The target is a steroid delta-isomerase from Myxococcia. Its binding site combines hydrophobic side chains from strands, loops and a helix with a number of polar and charged neighbors.

Target sequence: MKQGDGSMLAEDAALVAAQNSWKCVMSHDKEGWLSLMADDVLVEDPIGQGPTNPTGEGVRGKSALGEFYDQNIRDSQIHIETHESYHAGLESAHKLTLTTTLSNGVVSKVTSIFTYRLGEDGLITNLRGYWKLSDMSFSQP

The starting design is a 71-residue minibinder that meets this site with two helices and the loop between them.

Starting sequence: SDDMDDEEKARAIADAAREAAEFLKRRRKRMGISDDQIERLIERFLDELKDEYTDEMLEEAYDILVERVLG

The predicted pose of the binder on its target:
Amino acid sequence: MKQGDGSMLAEDAALVAAQNSWKCVMSHDKEGWLSLMADDVLVEDPIGQGPTNPTGEGVRGKSALGEFYDQNIRDSQIHIETHESYHAGLESAHKLTLTTTLSNGVVSKVTSIFTYRLGEDGLITNLRGYWKLSDMSFSQP
Amino acid sequence: SDDMDDEEKARAIADAAREAAEFLKRRRKRMGISDDQIERLIERFLDELKDEYTDEMLEEAYDILVERVLG
Repeated sequence: MKQGDGSMLAEDAALVAAQNSWKCVMSHDKEGWLSLMADDVLVEDPIGQGPTNPTGEGVRGKSALGEFYDQNIRDSQIHIETHESYHAGLESAHKLTLTTTLSNGVVSKVTSIFTYRLGEDGLITNLRGYWKLSDMSFSQP
Repeated sequence: SDDMDDEEKARAIADAAREAAEFLKRRRKRMGISDDQIERLIERFLDELKDEYTDEMLEEAYDILVERVLG
């Protein structure tokens, strides 16, 4: 039995999971994106009440997350710029700028902290965005 | 950069409200958000700005948001 590094998951697993999530979002890979998620995933983007979290309770489960994708990602152009990334244990935190061009031409931009937590199986259990509507800026092309 | 005077602030918040209204209209349509939920988002947005703008400026911004998003 070869366990030389002593880990079932790579030390940077939560960093890599976040990077894979961004790649799937920017490339519109819905199945790839959902495959990164635990069955009981909770997405709070943002934490609390916001335009993509109108109840403030987040999006729980892959089925609801698929609907979230169709509502917020599928028809948008999303660019994700990473400024800083940190990881520890099964968690990672990142300072990101998300620039989203909606189908009506509105461009929104937010810079904030986004965090990812993995379960022991390496799937994302929590995605949390630390932003408020007042943190966003808007423009028209 | 210097602090804006009251006329500049009034224009800035009104412009921000018009831009945010277009964003919220799109999200309301896509998300199926109820009128009550939209009103709470509008109130929260303006509450987040209350220390930066006068009550009168926020009331005008509220009118813009309600008319454009809910009207």

All structures and outcomes here are computed, with binding judged from modelled interfaces and never measured. Every swap is made in the binder, on the current lead, which at first is the starting design.

## Design 1: Ala20Leu

Ala20, on the first helix, rests against target Phe138. With leucine installed, the binder is predicted to be inferior. No reliable pose emerges, perhaps because there is little room beside that ring.

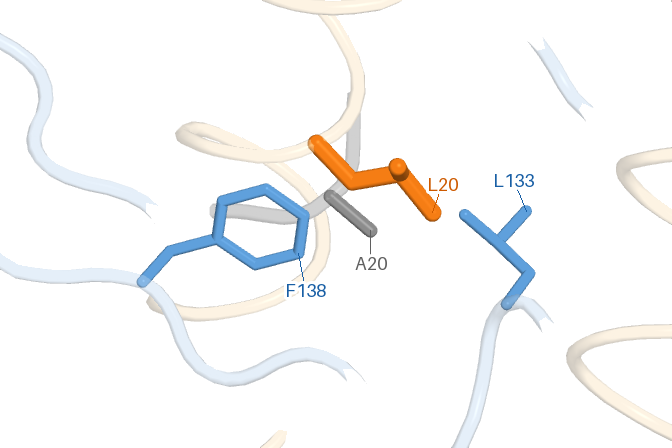
Ala20Leu near target Leu133 and Phe138, with the old side chain gray, the new one orange and target residues blue. Here and below, any dashes link polar atoms that lie close in one sampled model; only those that persist from model to model count as bonds in the text.

## Design 2: Met31Gly

Met31, late in the first helix, lies against target Thr52, Pro54 and Gln71. The glycine mutant is predicted to be affinity-reducing. Its placement is uncertain, but losing the side chain probably costs both packing and helix stability.

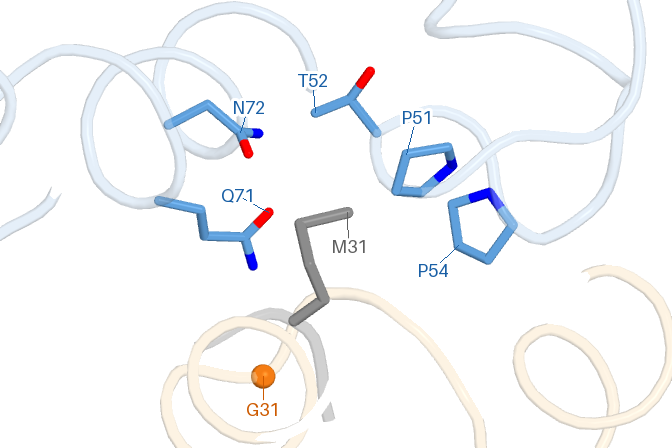
Met31Gly laid onto the earlier pose, near target Thr52, Pro54 and Gln71.

## Design 3: Leu49Asn

Leu49, on the second helix, only grazes target Ser134. Carrying asparagine, the binder is expected to bind less readily, and it finds no convincing pose. So faint a contact hardly explains this; the leucine may support the binder's own fold.

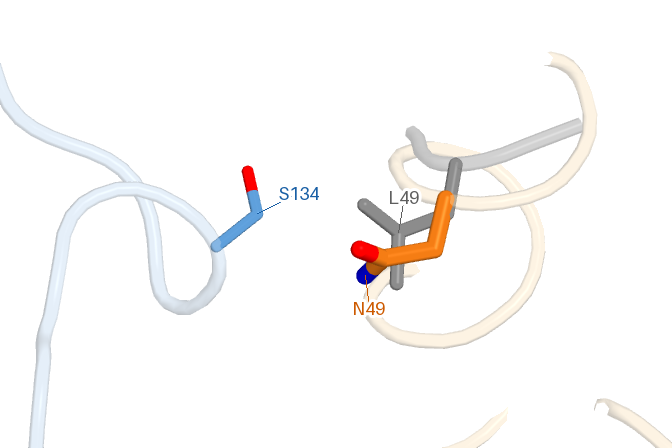
Leu49Asn beside target Ser134.

## Design 4: Phe23Val

Phe23 reaches from the first helix to target Pro51, Leu102, Ser108, Leu133, Met136 and Phe138. The predicted effect of valine on binding is unfavorable. The complex becomes ill defined, presumably because a short, branched side chain cannot fill this largely hydrophobic pocket.

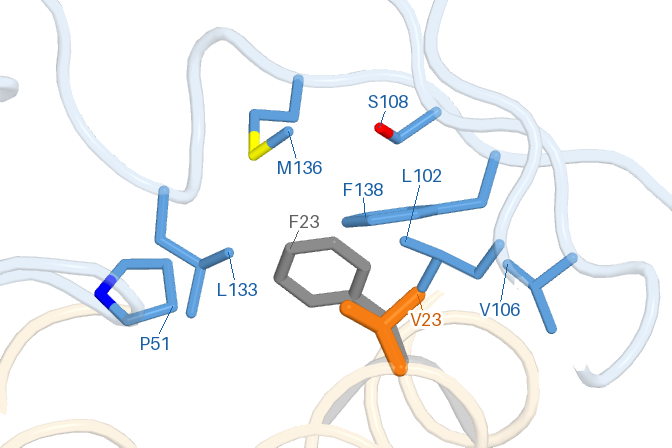
Phe23Val laid onto the earlier pose, among target Pro51, Leu102, Leu133, Met136 and Phe138.

## Design 5: Arg27Glu/Phe45Asn

Arg27, on the first helix, lies along target Pro51 and Thr52 and hydrogen-bonds to Asn72. Phe45, on the second, covers target Leu133 and Ser134. With both swaps installed, the binder is predicted to be poorer, with no dependable pose. Either could remove useful packing, and their effects cannot be separated.

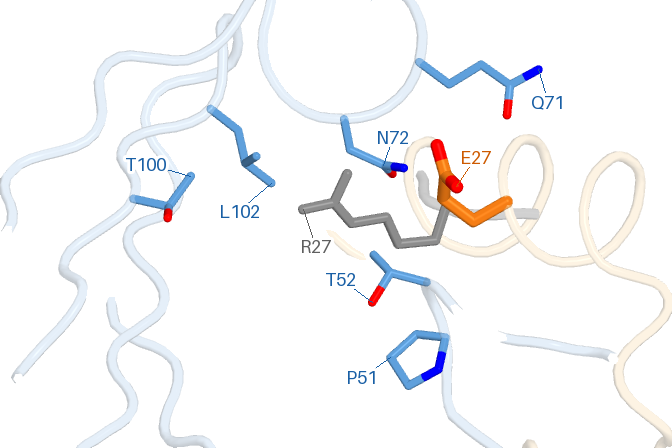
Arg27Glu near target Pro51, Thr52 and Asn72.

## Design 6: Ala20Phe

An aromatic ring replaces the methyl group that meets target Phe138. The prediction classes this mutant as affinity-reducing. As with leucine, no trustworthy pose results, suggesting that position 20 needs to stay small.

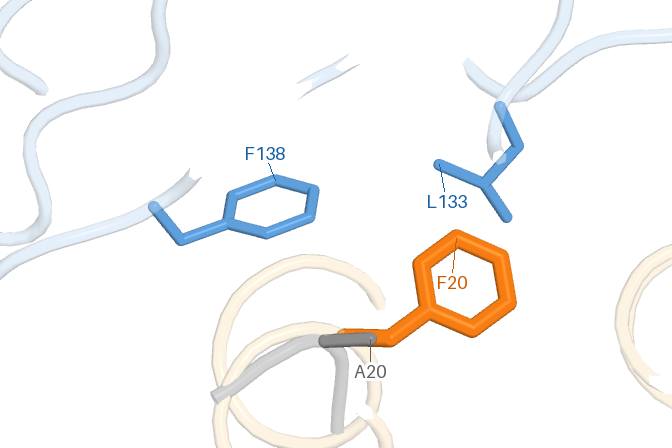
Ala20Phe laid onto the earlier pose, near target Leu133 and Phe138.

## Design 7: Leu24His/Arg26Glu

On the first helix, Leu24 touches target Leu133, while Arg26 meets target Leu102 and Asn104 and hydrogen-bonds to Ser103. With this pair, the binder is expected to bind less readily. Its position is unresolved; polar groups beside the target's leucines may be costly, though neither swap can be blamed alone.

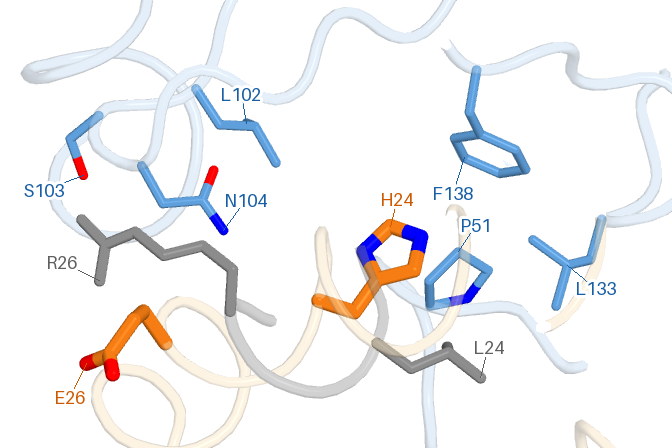
Leu24His/Arg26Glu laid onto the earlier pose, near target Leu102, Ser103, Asn104 and Leu133.

## Design 8: Arg27Lys/Arg40Ile

Arg27 contacts target Pro51, Thr52 and Asn72, whereas Arg40, on the second helix, just brushes target Gln49. The computed effect on binding is favorable, and this becomes the current lead. Lys27 keeps the packing against target Pro51 and Thr52 and the hydrogen bond to Asn72, while the binder's Ile40 stays peripheral. Lysine's slimmer tip may fit better, but the contacts reveal no clear cause, and this design isolates neither swap.

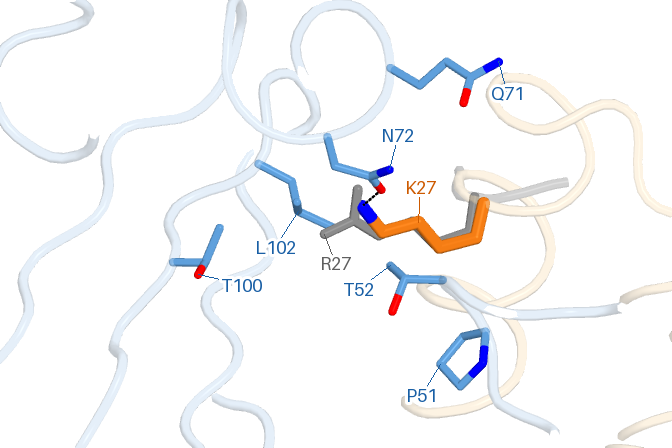
Arg27Lys near target Pro51, Thr52 and Asn72.

## Design 9: Glu19Gly

Glu19, on the first helix, leans on target Phe138. With glycine installed, the binder is predicted to be far superior, and it becomes the current lead. Gly19 scarcely reaches the ring, but binder Leu24 now meets target Pro51 and binder Leu49 settles against target Ser134, while binder Met31 loses target Pro54. Glycine usually destabilizes a helix, so I suspect that clearing space beside Phe138 improves the seating enough to outweigh that cost.

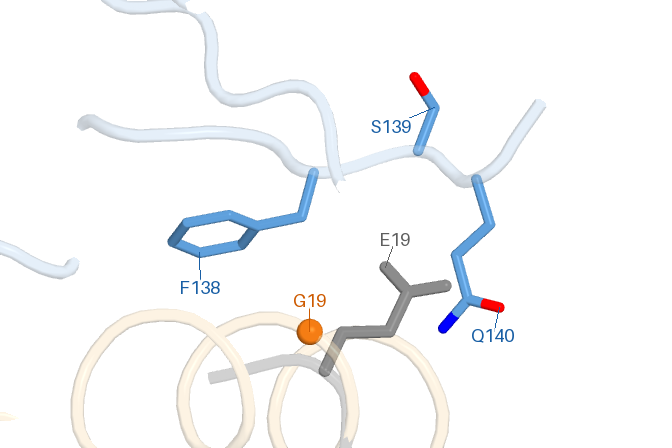
Glu19Gly near target Phe138, Ser139 and Gln140.

## Design 10: Gly19Asn

Asparagine puts a small polar side chain where glycine skims target Phe138. The mutant is predicted to be strongly affinity-reducing. Asn19 contacts Phe138 and hydrogen-bonds to its backbone, yet binder Leu24 loses target Pro51. The new bond apparently cannot repay a poorer overall fit.

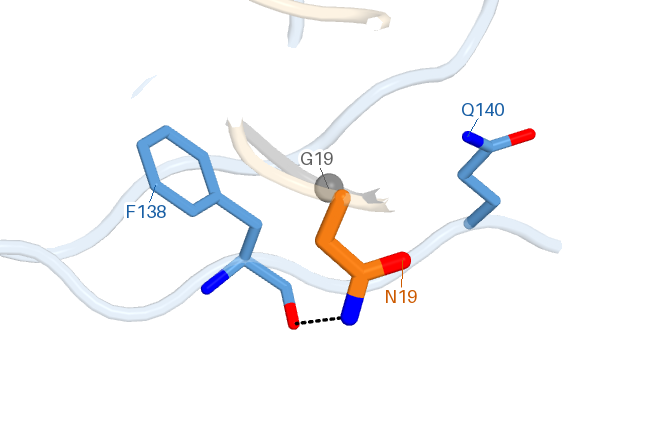
Gly19Asn near target Phe138 and Gln140.

## Design 11: Gly19Tyr

Tyrosine places a large ring at the same spot beside target Phe138. The binder is now expected to bind far less readily. Tyr19 spreads over target Phe138, Ser139 and Gln140, and binder Met31 regains target Pro54, but binder Leu24 again loses target Pro51. Acidic, neutral polar and aromatic residues all trail glycine, which points to bulk as the problem.

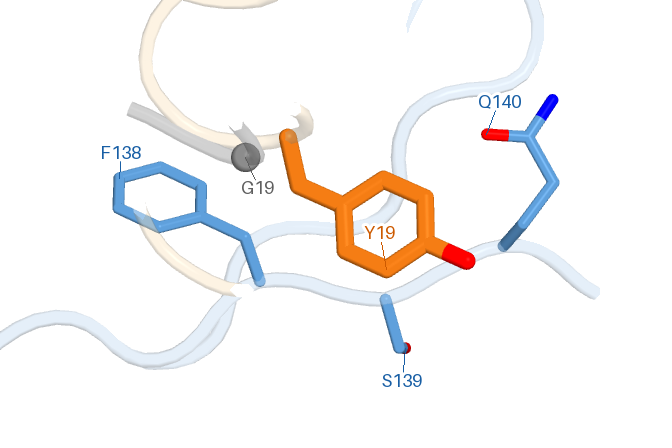
Gly19Tyr near target Phe138, Ser139 and Gln140.

## Design 12: Arg30Glu

Arg30, on the first helix, forms a salt bridge with target Asp75, hydrogen-bonds to the Asp70 backbone and touches Gln71, but sits near the target's positive Arg74. The predicted effect of reversing its charge is essentially null, so the current lead stands. Glu30 only brushes target Gln71 and Asn72. Relief from repulsion may offset the lost bonds, or those bonds may contribute little.

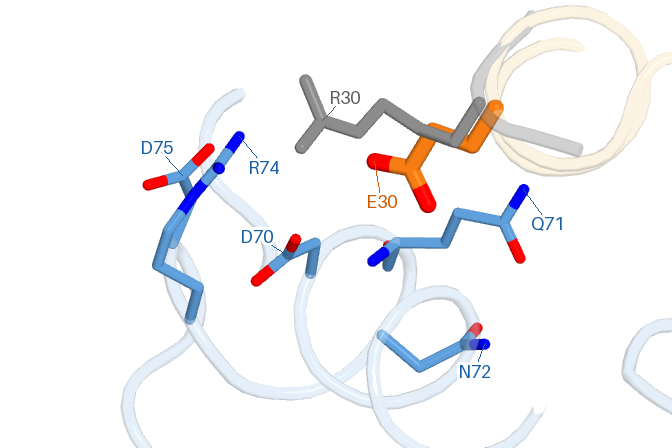
Arg30Glu near target Asp70, Gln71, Arg74 and Asp75.

## Design 13: Arg26Val

In the current lead, Arg26 touches target Leu102 and hydrogen-bonds to Ser103. With valine installed, the binder is predicted to be superior, and the swap is carried forward. Val26 gives up the hydrogen bond and nestles against target Leu102 and Asn104, where a compact nonpolar group probably fits better. Binder Leu24 loses target Pro51 here too, so that contact alone is unlikely to explain the results at position 19.

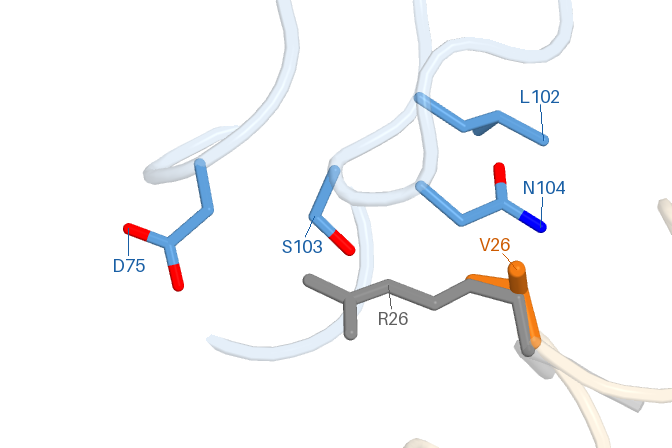
Arg26Val near target Leu102, Ser103 and Asn104.

## Design 14: Ile40Arg

This swap restores arginine where isoleucine grazes target Gln49. The mutant is computed to be roughly affinity-neutral, and the current lead keeps Ile40. Arg40 makes no lasting target contact, which suggests that Lys27 supplied the gain in design 8.

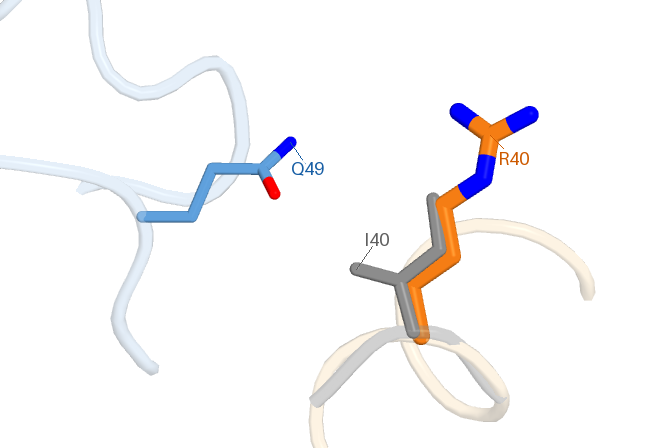
Ile40Arg beside target Gln49.

## Design 15: Arg30Gln/Phe45Ile

Arg30 engages target Asp70, Gln71 and Asp75, while Phe45 covers target Leu133 and Ser134. Carrying both swaps, the binder is expected to bind less readily. Gln30 trades the salt bridge for hydrogen bonds with target Gln71, and Ile45 keeps target Leu133 but loses Ser134. Since position 30 tolerates glutamate, the missing ring is the likelier cause, though it is not tested alone.

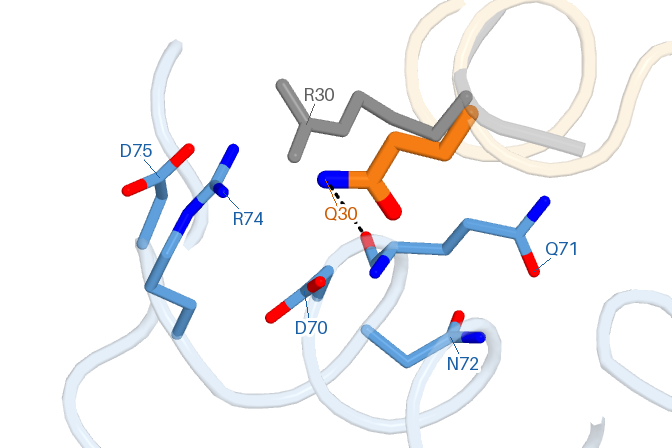
Arg30Gln near target Asp70, Gln71, Arg74 and Asp75.

## Design 16: Leu24Phe/Ile40Leu

Leu24 rests on target Leu133, and Ile40 hardly reaches target Gln49. The pair's predicted effect on binding is unfavorable. Both new residues keep those contacts, and binder Arg44 gains a hydrogen bond to Gln49, but binder Phe23 loses Leu133. With position 40 seemingly tolerant, I suspect that the new ring disturbs its neighbor's fit.

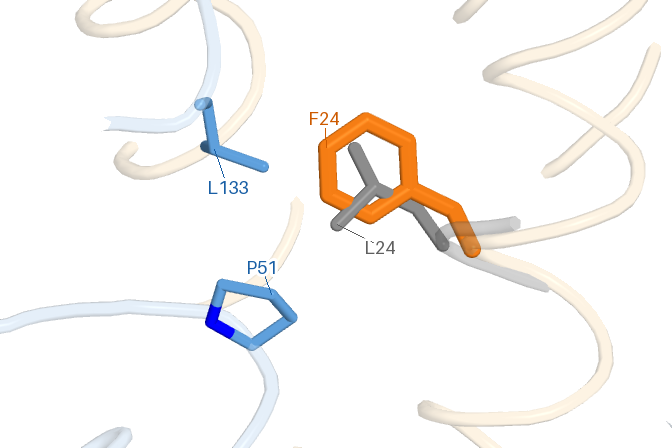
Leu24Phe near target Pro51 and Leu133.

## Design 17: Glu48Leu

Glu48, on the second helix, lies against target Lys132 and Ser134, hydrogen-bonding to the serine's side chain and backbone. With leucine installed, the binder is predicted to be inferior. Leu48 preserves the packing but cannot form those bonds, and binder Leu49 loses Ser134. Contacts gained with target Pro51, Pro54 and Gln71 apparently do not compensate.

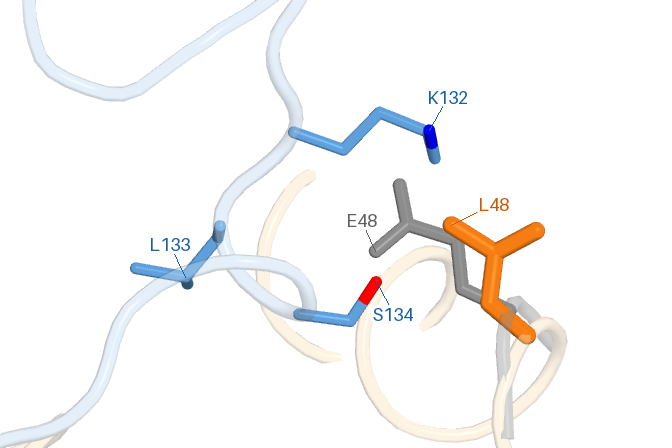
Glu48Leu near target Lys132, Leu133 and Ser134.

## What this target wants

The best overall is design 13, carrying Glu19Gly/Arg26Val/Arg27Lys/Arg40Ile, and it is predicted to bind far better than the start.

Final sequence: SDDMDDEEKARAIADAARGAAEFLKVKRKRMGISDDQIEILIERFLDELKDEYTDEMLEEAYDILVERVLG

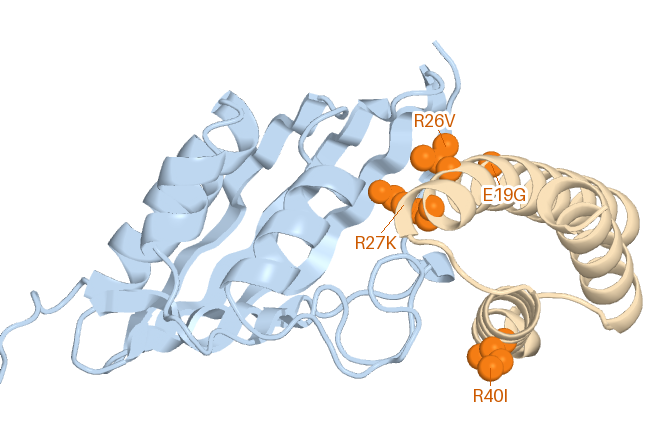
The final complex, with the target pale blue, the binder pale orange and side chains that differ from the start as orange spheres.

The predictions favor a hydrophobic center, with the binder's Phe23 in the pocket lined by target Pro51, Leu102, Leu133, Met136 and Phe138, and its Met31 against the target loop bearing Thr52 and Pro54. Binder Leu24 and Phe45 also look worth keeping against target Leu133, although that evidence comes from paired swaps.

Around this center, they favor glycine at binder position 19 and alanine at 20 beside target Phe138, and a compact valine at 26 against target Leu102. The useful polar contacts appear to be binder Glu48 with target Ser134 and binder Lys27 with target Asn72, while binder positions 30 and 40 seem more forgiving.

They argue against adding bulk at 19 or 20, shrinking 23 or 31, removing the hydrogen bonds at 48, or making 49 polar.